The target is a polymerase beta nucleotidyltransferase domain-containing protein from a Clostridiales bacterium: MPFKHGVDEEWKQRLEGEIERMKSIFPTMGIQKALLFGSAARGDVTESSDIDLILIKDTEARFLDRLEEALAALEPRVDLDVLVYTPEEFEELVRTRPFFERALKEGRVLYEA

The starting binder is a 124-residue nanobody: QVQLQESGGGLVQAGGSLRLSCTVSGRTLIVRILGWFRQAAGKGREFVAAMNWRSGSTYHTDSVKGRFTISKDSAKNTMYLQMNSLKPEDTAVYYCAHSPFASRRHDPENYYNWGQGTQVTVSS

Structure prediction before any mutation:
């Protein structure tokens, strides 16, 4: 019982189903781009695996207001973090932070306006 | 604002059980993770357990795994911590807290709002 083979495949199906559901919503959200990044999305099976959904949106809203709006629209059904940045903020983060550089380089583009 | 209210603490003999409650209200759309932390006298806050409020996925620290169970009643906007086989070292003030993120759930700095705490005292 040390292995979770059936659970891993079921979890992957849940993630892909969730991605398809979210793709139908992205066009309504005023976003320019949606990126999916995280170790679990590439088949790395751990109970603490992280998945990030990075949304690029030109907005004047405050941090928590952006997040609330995105969560209300998407209602995520899997354990992923939603991060919302303006194009300018994202460009700066990519230039200055290894995590965001990797996200741009290795991330899965789910939507681009 | 997200408001959190703990209840259910008290005095119990070693080996006994208690169920803590955390009622959530206010700006609940940003609540992704609800966590339980505890703080013994003179110590820092220690992660106990957490759940993803929407999905129901649960997480426990090793020292309570098998003894504590986290659950929810969505109709009552309430998370529970069922504590069984209690030991004197479980004595602490227990807090619930929320995060809008699913990651870094063991880190109290990742939590945005905290309840006032409820005392659990386990006597031998």
């Amino acid at each position: 019982m040390p292995f979770k083979h059936g659970v891993d495949e079921e979890w992957k199906q849940r993630l892909e189903g969730e991605i398809e559901r979210m793709k139908s919503i992205f066009p309504t959200m005023g976003i320019q781009k949606a990126l999916l990044f995280g170790s679990a999305a590439r088949g790395d099976v751990t109970e603490s695996s992280d998945i990030d959904l990075i949304l690029i949106k030109d907005t004047e809203a405050r941090f928590l207001d952006r997040l609330e709006e995105a969560l209300a629209a998407l209602e995520p059904r899997v354990d992923l973090d939603v991060l919302v940045y303006t194009p300018e903020e994202f460009e700066e983060l990519v230039r200055t932070r290894p995590f965001f550089e990797r996200a741009l380089k290795e991330g899965r583009v789910l939507y681009e306006a | 604002q997200v408001q959190l209210q703990e209840s259910g603490g008290g005095l119990v003999q070693a080996g006994g059980s208690l169920r803590l409650s955390c009622t959530v209200s206010g700006r609940t759309l940003i609540v992704r993770i609800l966590g339980w932390f505890r703080q013994a006298a003179g110590k820092g806050r220690e992660f106990v357990a957490a759940m993803n409020w929407r999905s129901g996925s649960t997480y426990h620290t090793d020292s309570v795994k098998g003894r504590f169970t986290i659950s929810k009643d969505s109709a009552k906007n309430t998370m529970y911590l069922q504590m069984n086989s209690l030991k004197p070292e479980d004595t602490a003030v227990y807090y619930c807290a929320h995060s809008p993120f699913a990651s870094r759930r063991h880190d109290p700095e990742n939590y945005y709002n905290w309840g006032q705490g409820t005392q659990v005292t386990v006597s031998s």

Numbering runs sequentially along each chain and follows no antibody scheme. Nothing here is measured at the bench: structures and outcomes alike are computed.

The site has two parts. A target helix displays hydrophobic Phe63, Leu64, Leu67 and Leu71 beside acidic Asp65 and Glu68. A neighboring loop and strand, Pro76 to Leu83, offer backbone groups and two more acids, Asp79 and Asp81. Of the nanobody's binding loops, CDR1 mostly meets the helix, CDR2 meets target Asp79, and CDR3 spans both parts.

## Asparagine at 29

What does L29N do in CDR1? The design ranks worse than the start. Leu29 rests against target Glu68, whose side chain offers a nonpolar stretch below its charge. Polar asparagine may cover this less well, though the variant cannot be placed reliably.

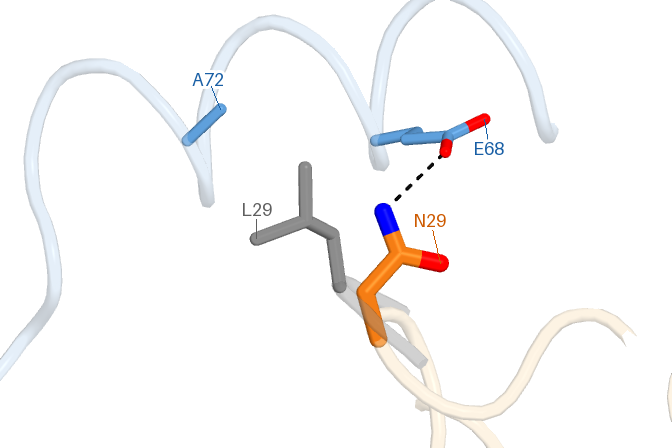
L29N near target Glu68 and Ala72, with the old side chain gray, the new one orange and target residues blue. Throughout, dashed lines are the polar contacts of just the one model drawn; the text counts only contacts that most of the models share.

## Positions 30 and 59

How does I30N+Y59R fare? Predicted binding is far weaker. Ile30 originally touches target Glu68, and CDR2's Tyr59 hydrogen-bonds to target Asp79. Losing hydrophobic cover on the helix is a plausible cost, but the new pose is uncertain and either replacement could be responsible.

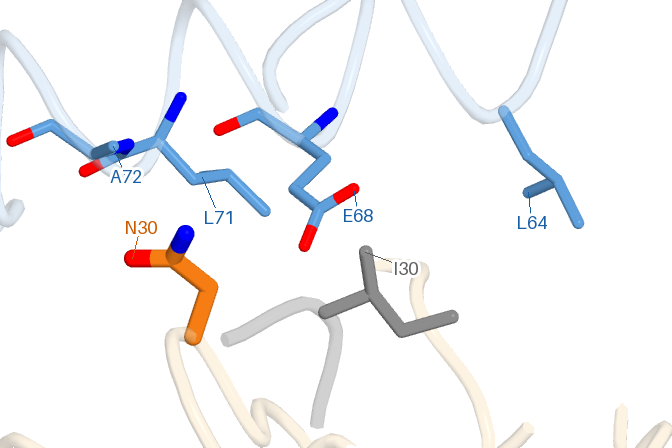
I30N laid onto the earlier pose, beside target Leu64, Glu68 and Leu71.

## Proline at 27

Does R27P change the prediction? It ranks about the same, so the starting design stays. Proline gives up arginine's salt bridges to target Asp65 and Glu68 but still touches Glu68. Among other shifts, binder Arg32 gains a salt bridge to target Asp79, which may compensate.

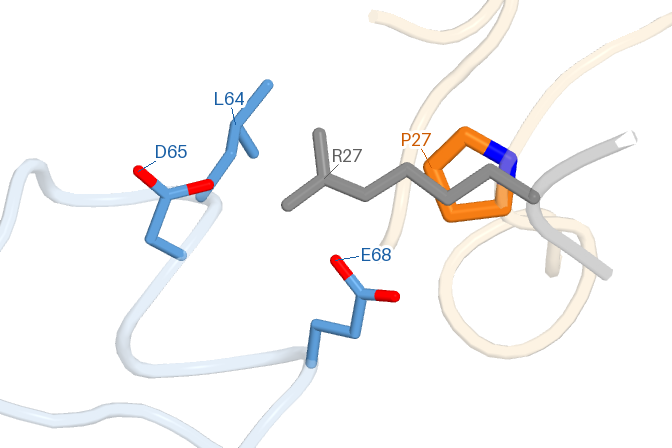
R27P beside target Leu64, Asp65 and Glu68.

## Neighbors in CDR1

What about R32Y+I33K? The pair comes out behind in the prediction. Arg32 lies against target Leu71 and hydrogen-bonds to the Leu80 backbone, while Ile33 has no steady target partner. That makes losing arginine the likelier cause, although no dependable pose confirms it.

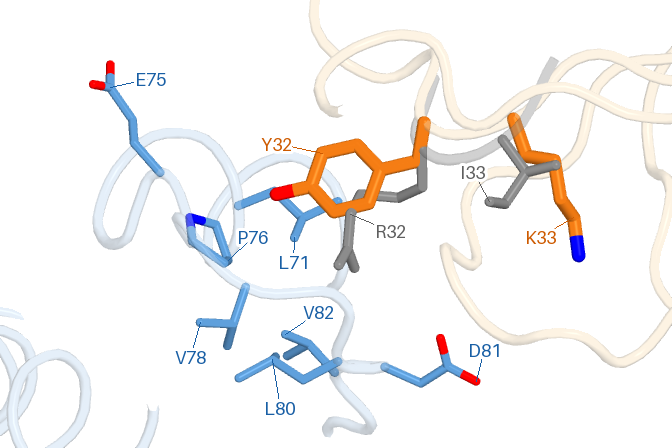
R32Y+I33K near target Leu71, Pro76 and Leu80.

## Trading tyrosine and arginine

What follows from R105Y+Y112R in CDR3? It is predicted to diminish binding. Position 105 makes no lasting target contact with either side chain. Tyr112 leans on target Leu64, a contact arginine loses, suggesting that an aromatic ring better suits this hydrophobic spot.

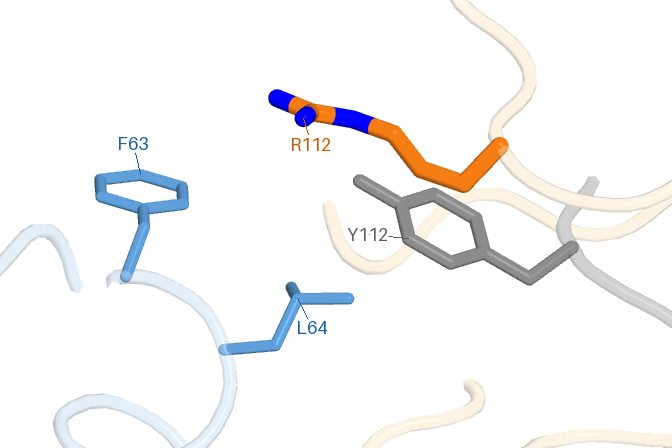
Y112R beside target Phe63 and Leu64.

## Positions 27 and 55

Where does R27H+S55K land? It ranks far worse. The replacements remove Arg27, which pairs with the target helix's acids, and Ser55, which hydrogen-bonds to target Asp79. Since proline is tolerated at 27, the long lysine is suspect, but no reliable pose emerges and histidine may also contribute.

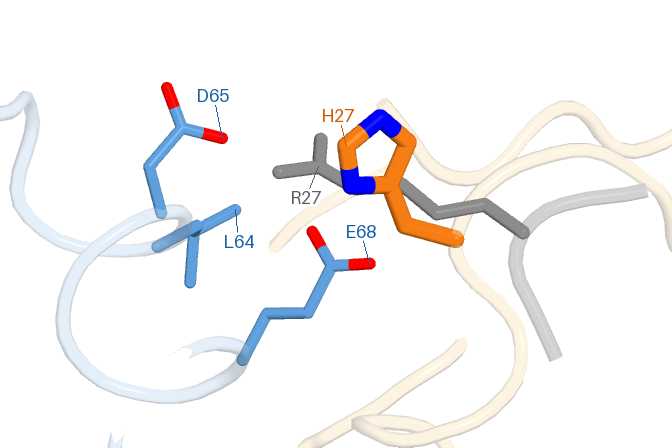
R27H near target Asp65 and Glu68.

## A hydroxyl at 101

Does the single added oxygen of F101Y matter? Yes, predicted binding is weaker. Phe101 nestles among target Phe63, Leu67, Asp81 and Leu83. Tyrosine adds a hydrogen bond to the target's Val82 backbone but loses Leu67. The bond apparently fails to repay the cost of burying a polar group and disturbing the fit.

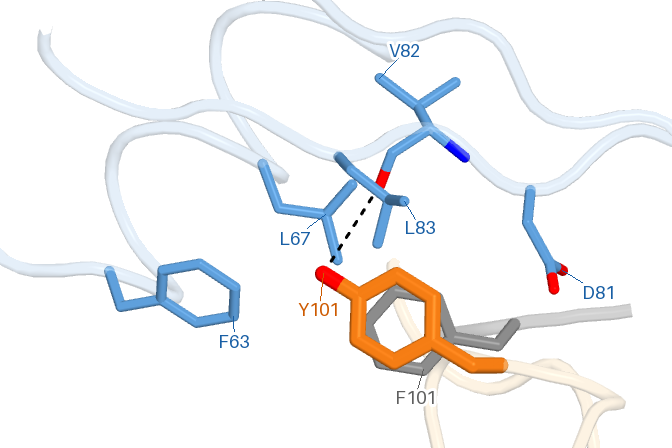
F101Y among target Phe63, Leu67, Val82 and Leu83.

## Positions 103 and 112

How does S103T+Y112R compare? It is predicted to destabilize the complex. Threonine keeps both of serine's hydrogen bonds to target Asp81, while Arg112 again loses target Leu64. That repeated loss points toward Tyr112 being useful, though it is never replaced alone.

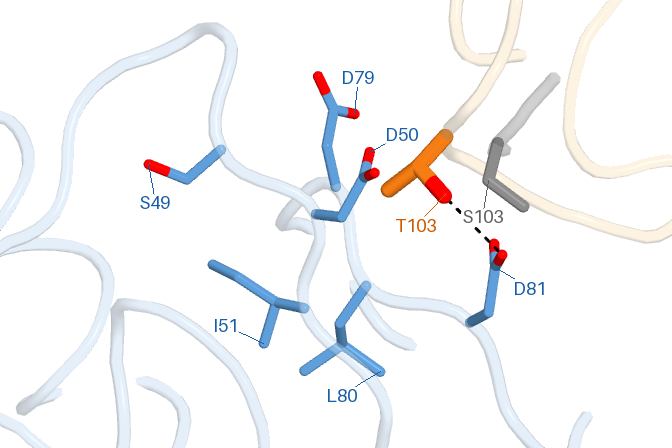
S103T near target Asp50 and Asp81.

## Aliphatic residues in CDR3

What happens with F101I+S103L? The design ranks worse. It gives up the ring that contacts target Phe63 and Leu67, along with the hydroxyl that bonds to target Asp81. The resulting pose is uncertain, but hydrophobicity alone seems a poor substitute for shape and hydrogen bonding.

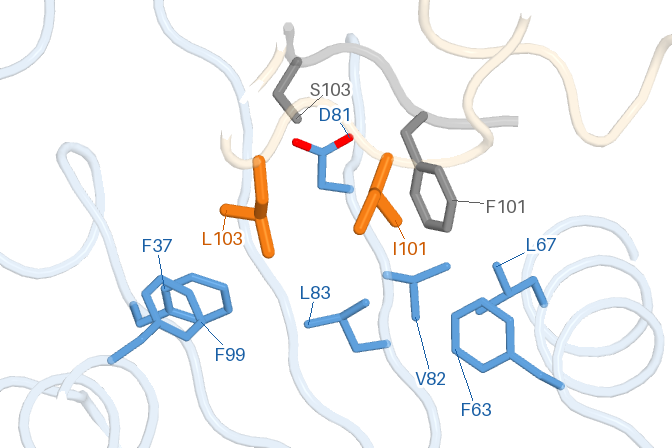
F101I+S103L near target Phe63, Leu67, Asp81 and Leu83.

## Leucine and glycine

What is the effect of I30L+S55G? It comes out ahead in the prediction and becomes the best design so far. Leu30 keeps isoleucine's contact with target Glu68 and also reaches Leu67, while binder Leu29 picks up target Ala72. Gly55 gives up serine's hydrogen bond to target Asp79. Fuller coverage of the helix, an easier CDR2 turn through glycine, or both may explain the gain.

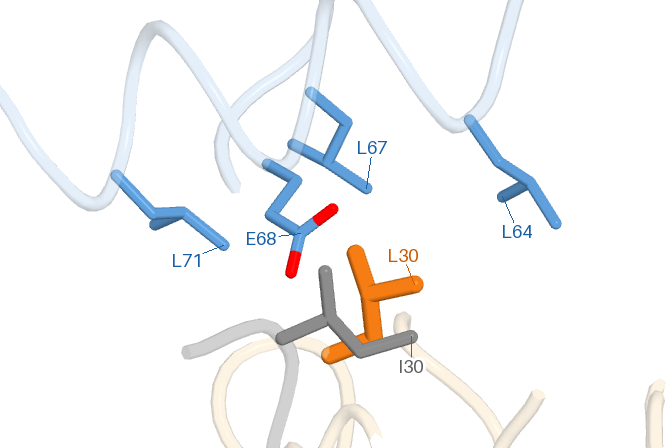
I30L against target Leu67 and Glu68.

## Moving a charge

On this new background, how does R27N+L30K do? Predicted binding is much weaker. Gone are the arginine that bridges target Asp65 and Glu68 and the leucine that covers target Leu67. Lysine may be ill suited to that nonpolar contact, though there is no trustworthy pose to inspect.

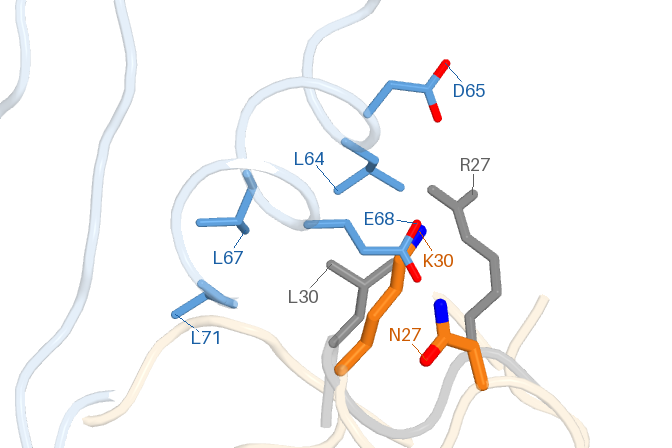
R27N+L30K laid onto the earlier pose, near target Asp65, Leu67 and Glu68.

## Positions 29 and 102

And L29S+A102R? It falls far behind in the prediction. Leu29 covers target Glu68 and Ala72, and Ala102 makes a backbone hydrogen bond to target Asp81. Serine offers less nonpolar surface, and arginine could crowd the strand despite the nearby acids. Both are guesses, as the pose is unresolved.

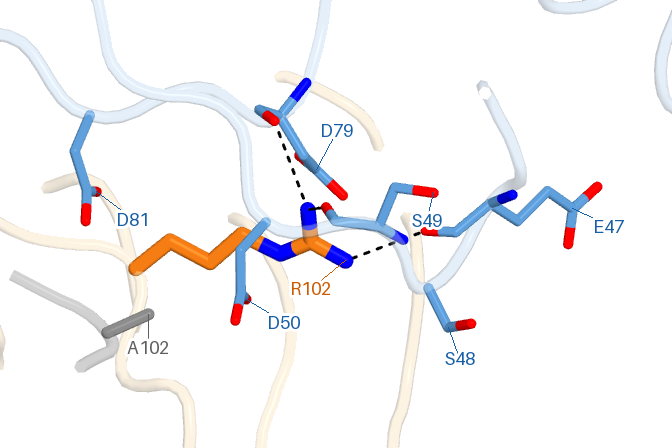
A102R near target Asp50, Asp79 and Asp81.

## Positive charges in CDR3

How does the target receive F101K+S103R? The pair is predicted to diminish binding. Ser103 only grazes target Asp81 in the best design so far, whereas Arg103 forms salt bridges with target Asp50, Asp52 and Asp81. However, Lys101 loses target Phe63, Leu67 and Leu83. Charged groups must shed water to pair, so the bridges probably cannot offset the lost hydrophobic contact.

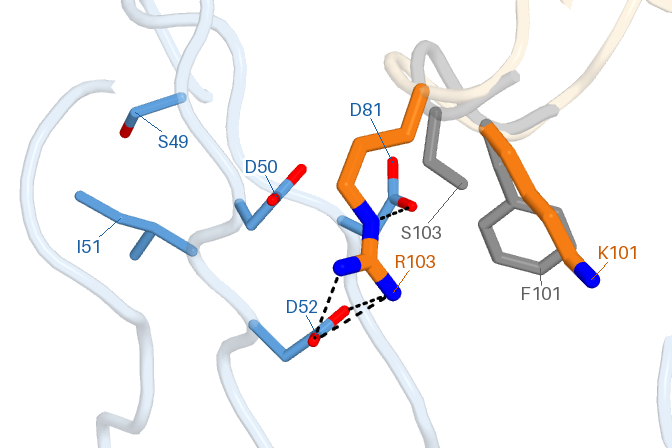
F101K+S103R near target Asp50, Asp52 and Asp81, with the old binder laid onto the new pose.

## Positions 30 and 103

Does L30I+S103Y move the ranking? It stays about level, and neither replacement is kept. Isoleucine here touches target Leu67 and Glu68 just as leucine does, and Tyr103, like serine, only brushes target Asp81. This cautions against crediting the earlier gain to Leu30 alone.

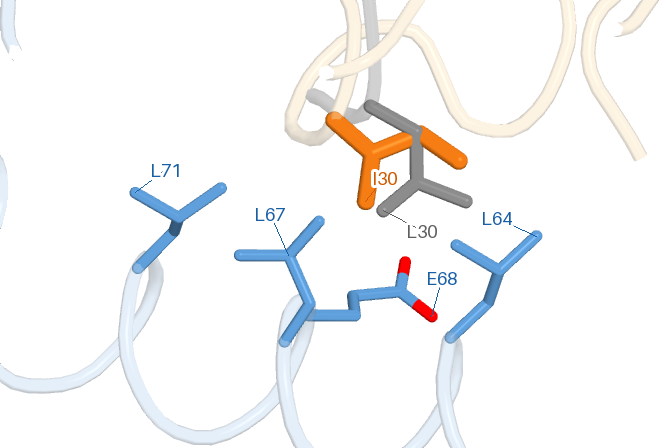
L30I beside target Leu67 and Glu68.

## Tyrosine and valine

What comes of R54Y+A102V? It is predicted to boost binding, and both replacements carry forward. Val102 retains the backbone hydrogen bond to target Asp81 and adds contact with Asp79 and Leu80, plausibly filling space that alanine leaves empty. In CDR2, Tyr54 skims target Pro76, where arginine has no steady contact. Either replacement could supply the gain.

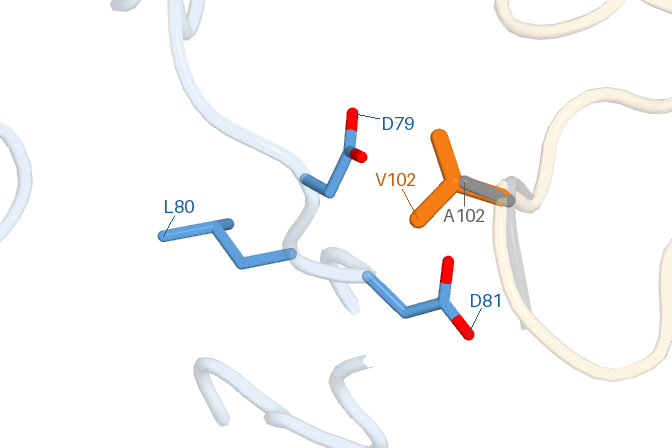
A102V beside target Asp79, Leu80 and Asp81, with the old binder laid onto the new pose.

## Positions 30 and 102

How does L30R+V102H perform? It ranks far worse than the best design so far. Arg30 trades target Leu67 for Leu64 and salt bridges to Asp65 and Glu68. His102 adds a hydrogen bond to target Asp81 but leaves Leu80. The pose shifts, and binder Arg32 loses its hold on target Pro76 and the Leu80 backbone. The new contacts seem to displace more valuable ones.

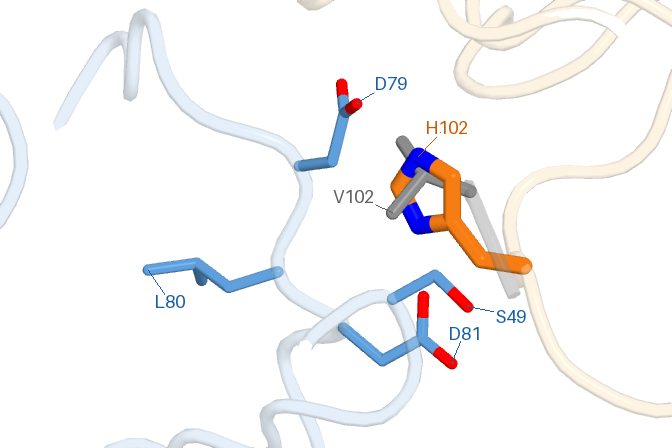
V102H near target Asp79, Leu80 and Asp81.

## Lysine at 32

What does the charge-preserving R32K do? It is predicted to destabilize the complex greatly. In the best design so far, Arg32 lies against target Leu71 and Pro76 and hydrogen-bonds to the backbones of Val78 and Leu80. Lysine makes only glancing contacts. With charge unchanged, the likely difference is arginine's reach and its flat guanidinium group, which can donate hydrogen bonds in several directions.

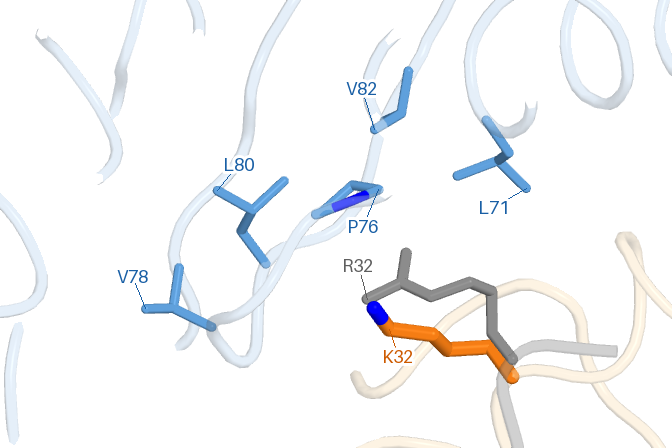
R32K among target Leu71, Pro76, Val78 and Leu80.

## Positions 30 and 52

Where does L30R+N52H stand? Predicted binding is far weaker. His52 preserves asparagine's hydrogen bond to target Asp79. Arg30 again gains salt bridges while leaving target Leu67, and binder Arg32 loses its bond to the target's Val78 backbone. The recurring pattern implicates Arg30, without clearing histidine.

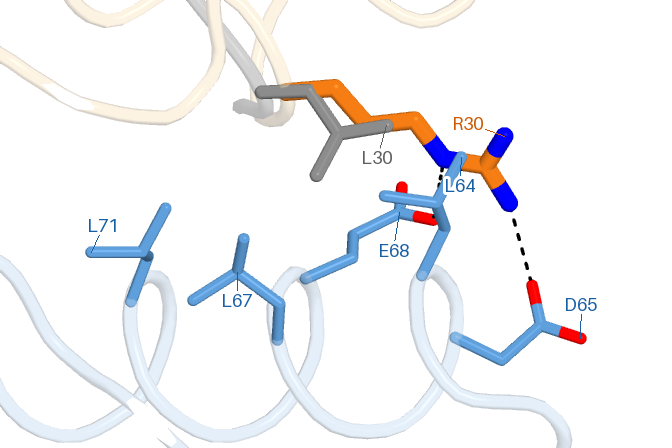
L30R near target Asp65, Leu67 and Glu68.

## Isoleucine at 54

What difference does Y54I make? The design ranks better and is kept. Tyrosine lightly touches target Pro76, while isoleucine brushes Pro76, Arg77 and Asp79. Binder Tyr59 also loses its hydrogen bond to target Asp79. The gain belongs to this replacement, but such faint contacts do not explain it.

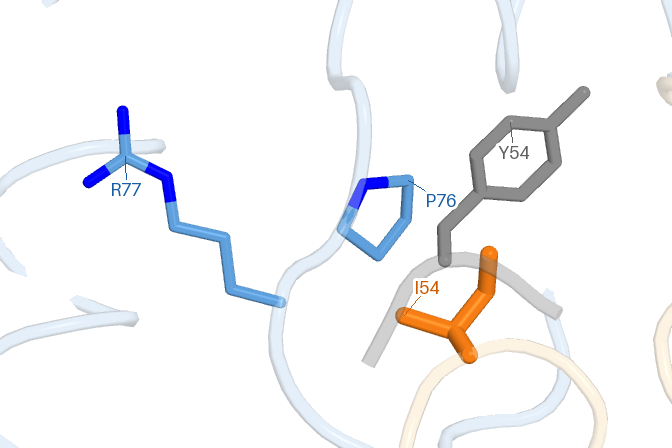
Y54I beside target Pro76 and Arg77.

## What the predictions favor

The best design overall carries I30L+R54I+S55G+A102V, ranks far better than the start and has a confidently predicted interface: QVQLQESGGGLVQAGGSLRLSCTVSGRTLLVRILGWFRQAAGKGREFVAAMNWIGGSTYHTDSVKGRFTISKDSAKNTMYLQMNSLKPEDTAVYYCAHSPFVSRRHDPENYYNWGQGTQVTVSS

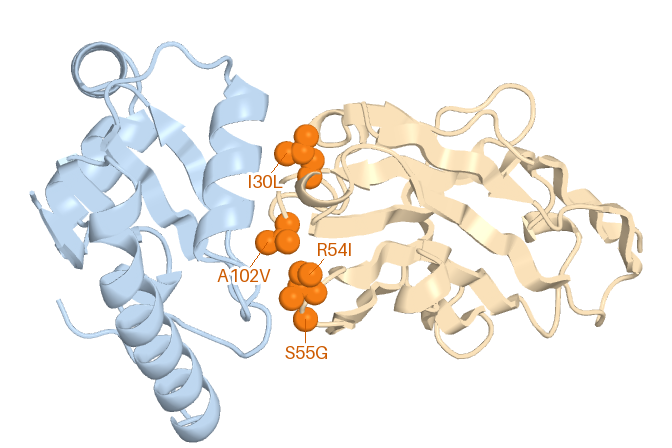
The final complex, with the target pale blue, the binder pale orange and side chains that differ from the start as orange spheres.

The clearest preferences come from single replacements. The predictions favor phenylalanine at binder position 101, against target Phe63, Leu67 and Leu83, and arginine at 32, against target Leu71 and Pro76, although that arginine's bonds to the target backbone are not evident in the final model. Even the close relatives tyrosine and lysine fall short. Leucine is preferred to asparagine at 29, and isoleucine to tyrosine at 54.

Paired replacements suggest leucine or isoleucine at 30, a small residue at 55, compact valine at 102 and tyrosine at 112. Binder Asn52 and Ser103 supply hydrogen bonds to target Asp79 and Asp81, while the salt bridges from binder Arg27 appear dispensable.

The main thing to avoid is trading hydrophobic contact for charge. Despite this site's many acids, the predictions favor close-fitting nonpolar side chains at 29, 30, 101 and 102, with arginine kept at 32.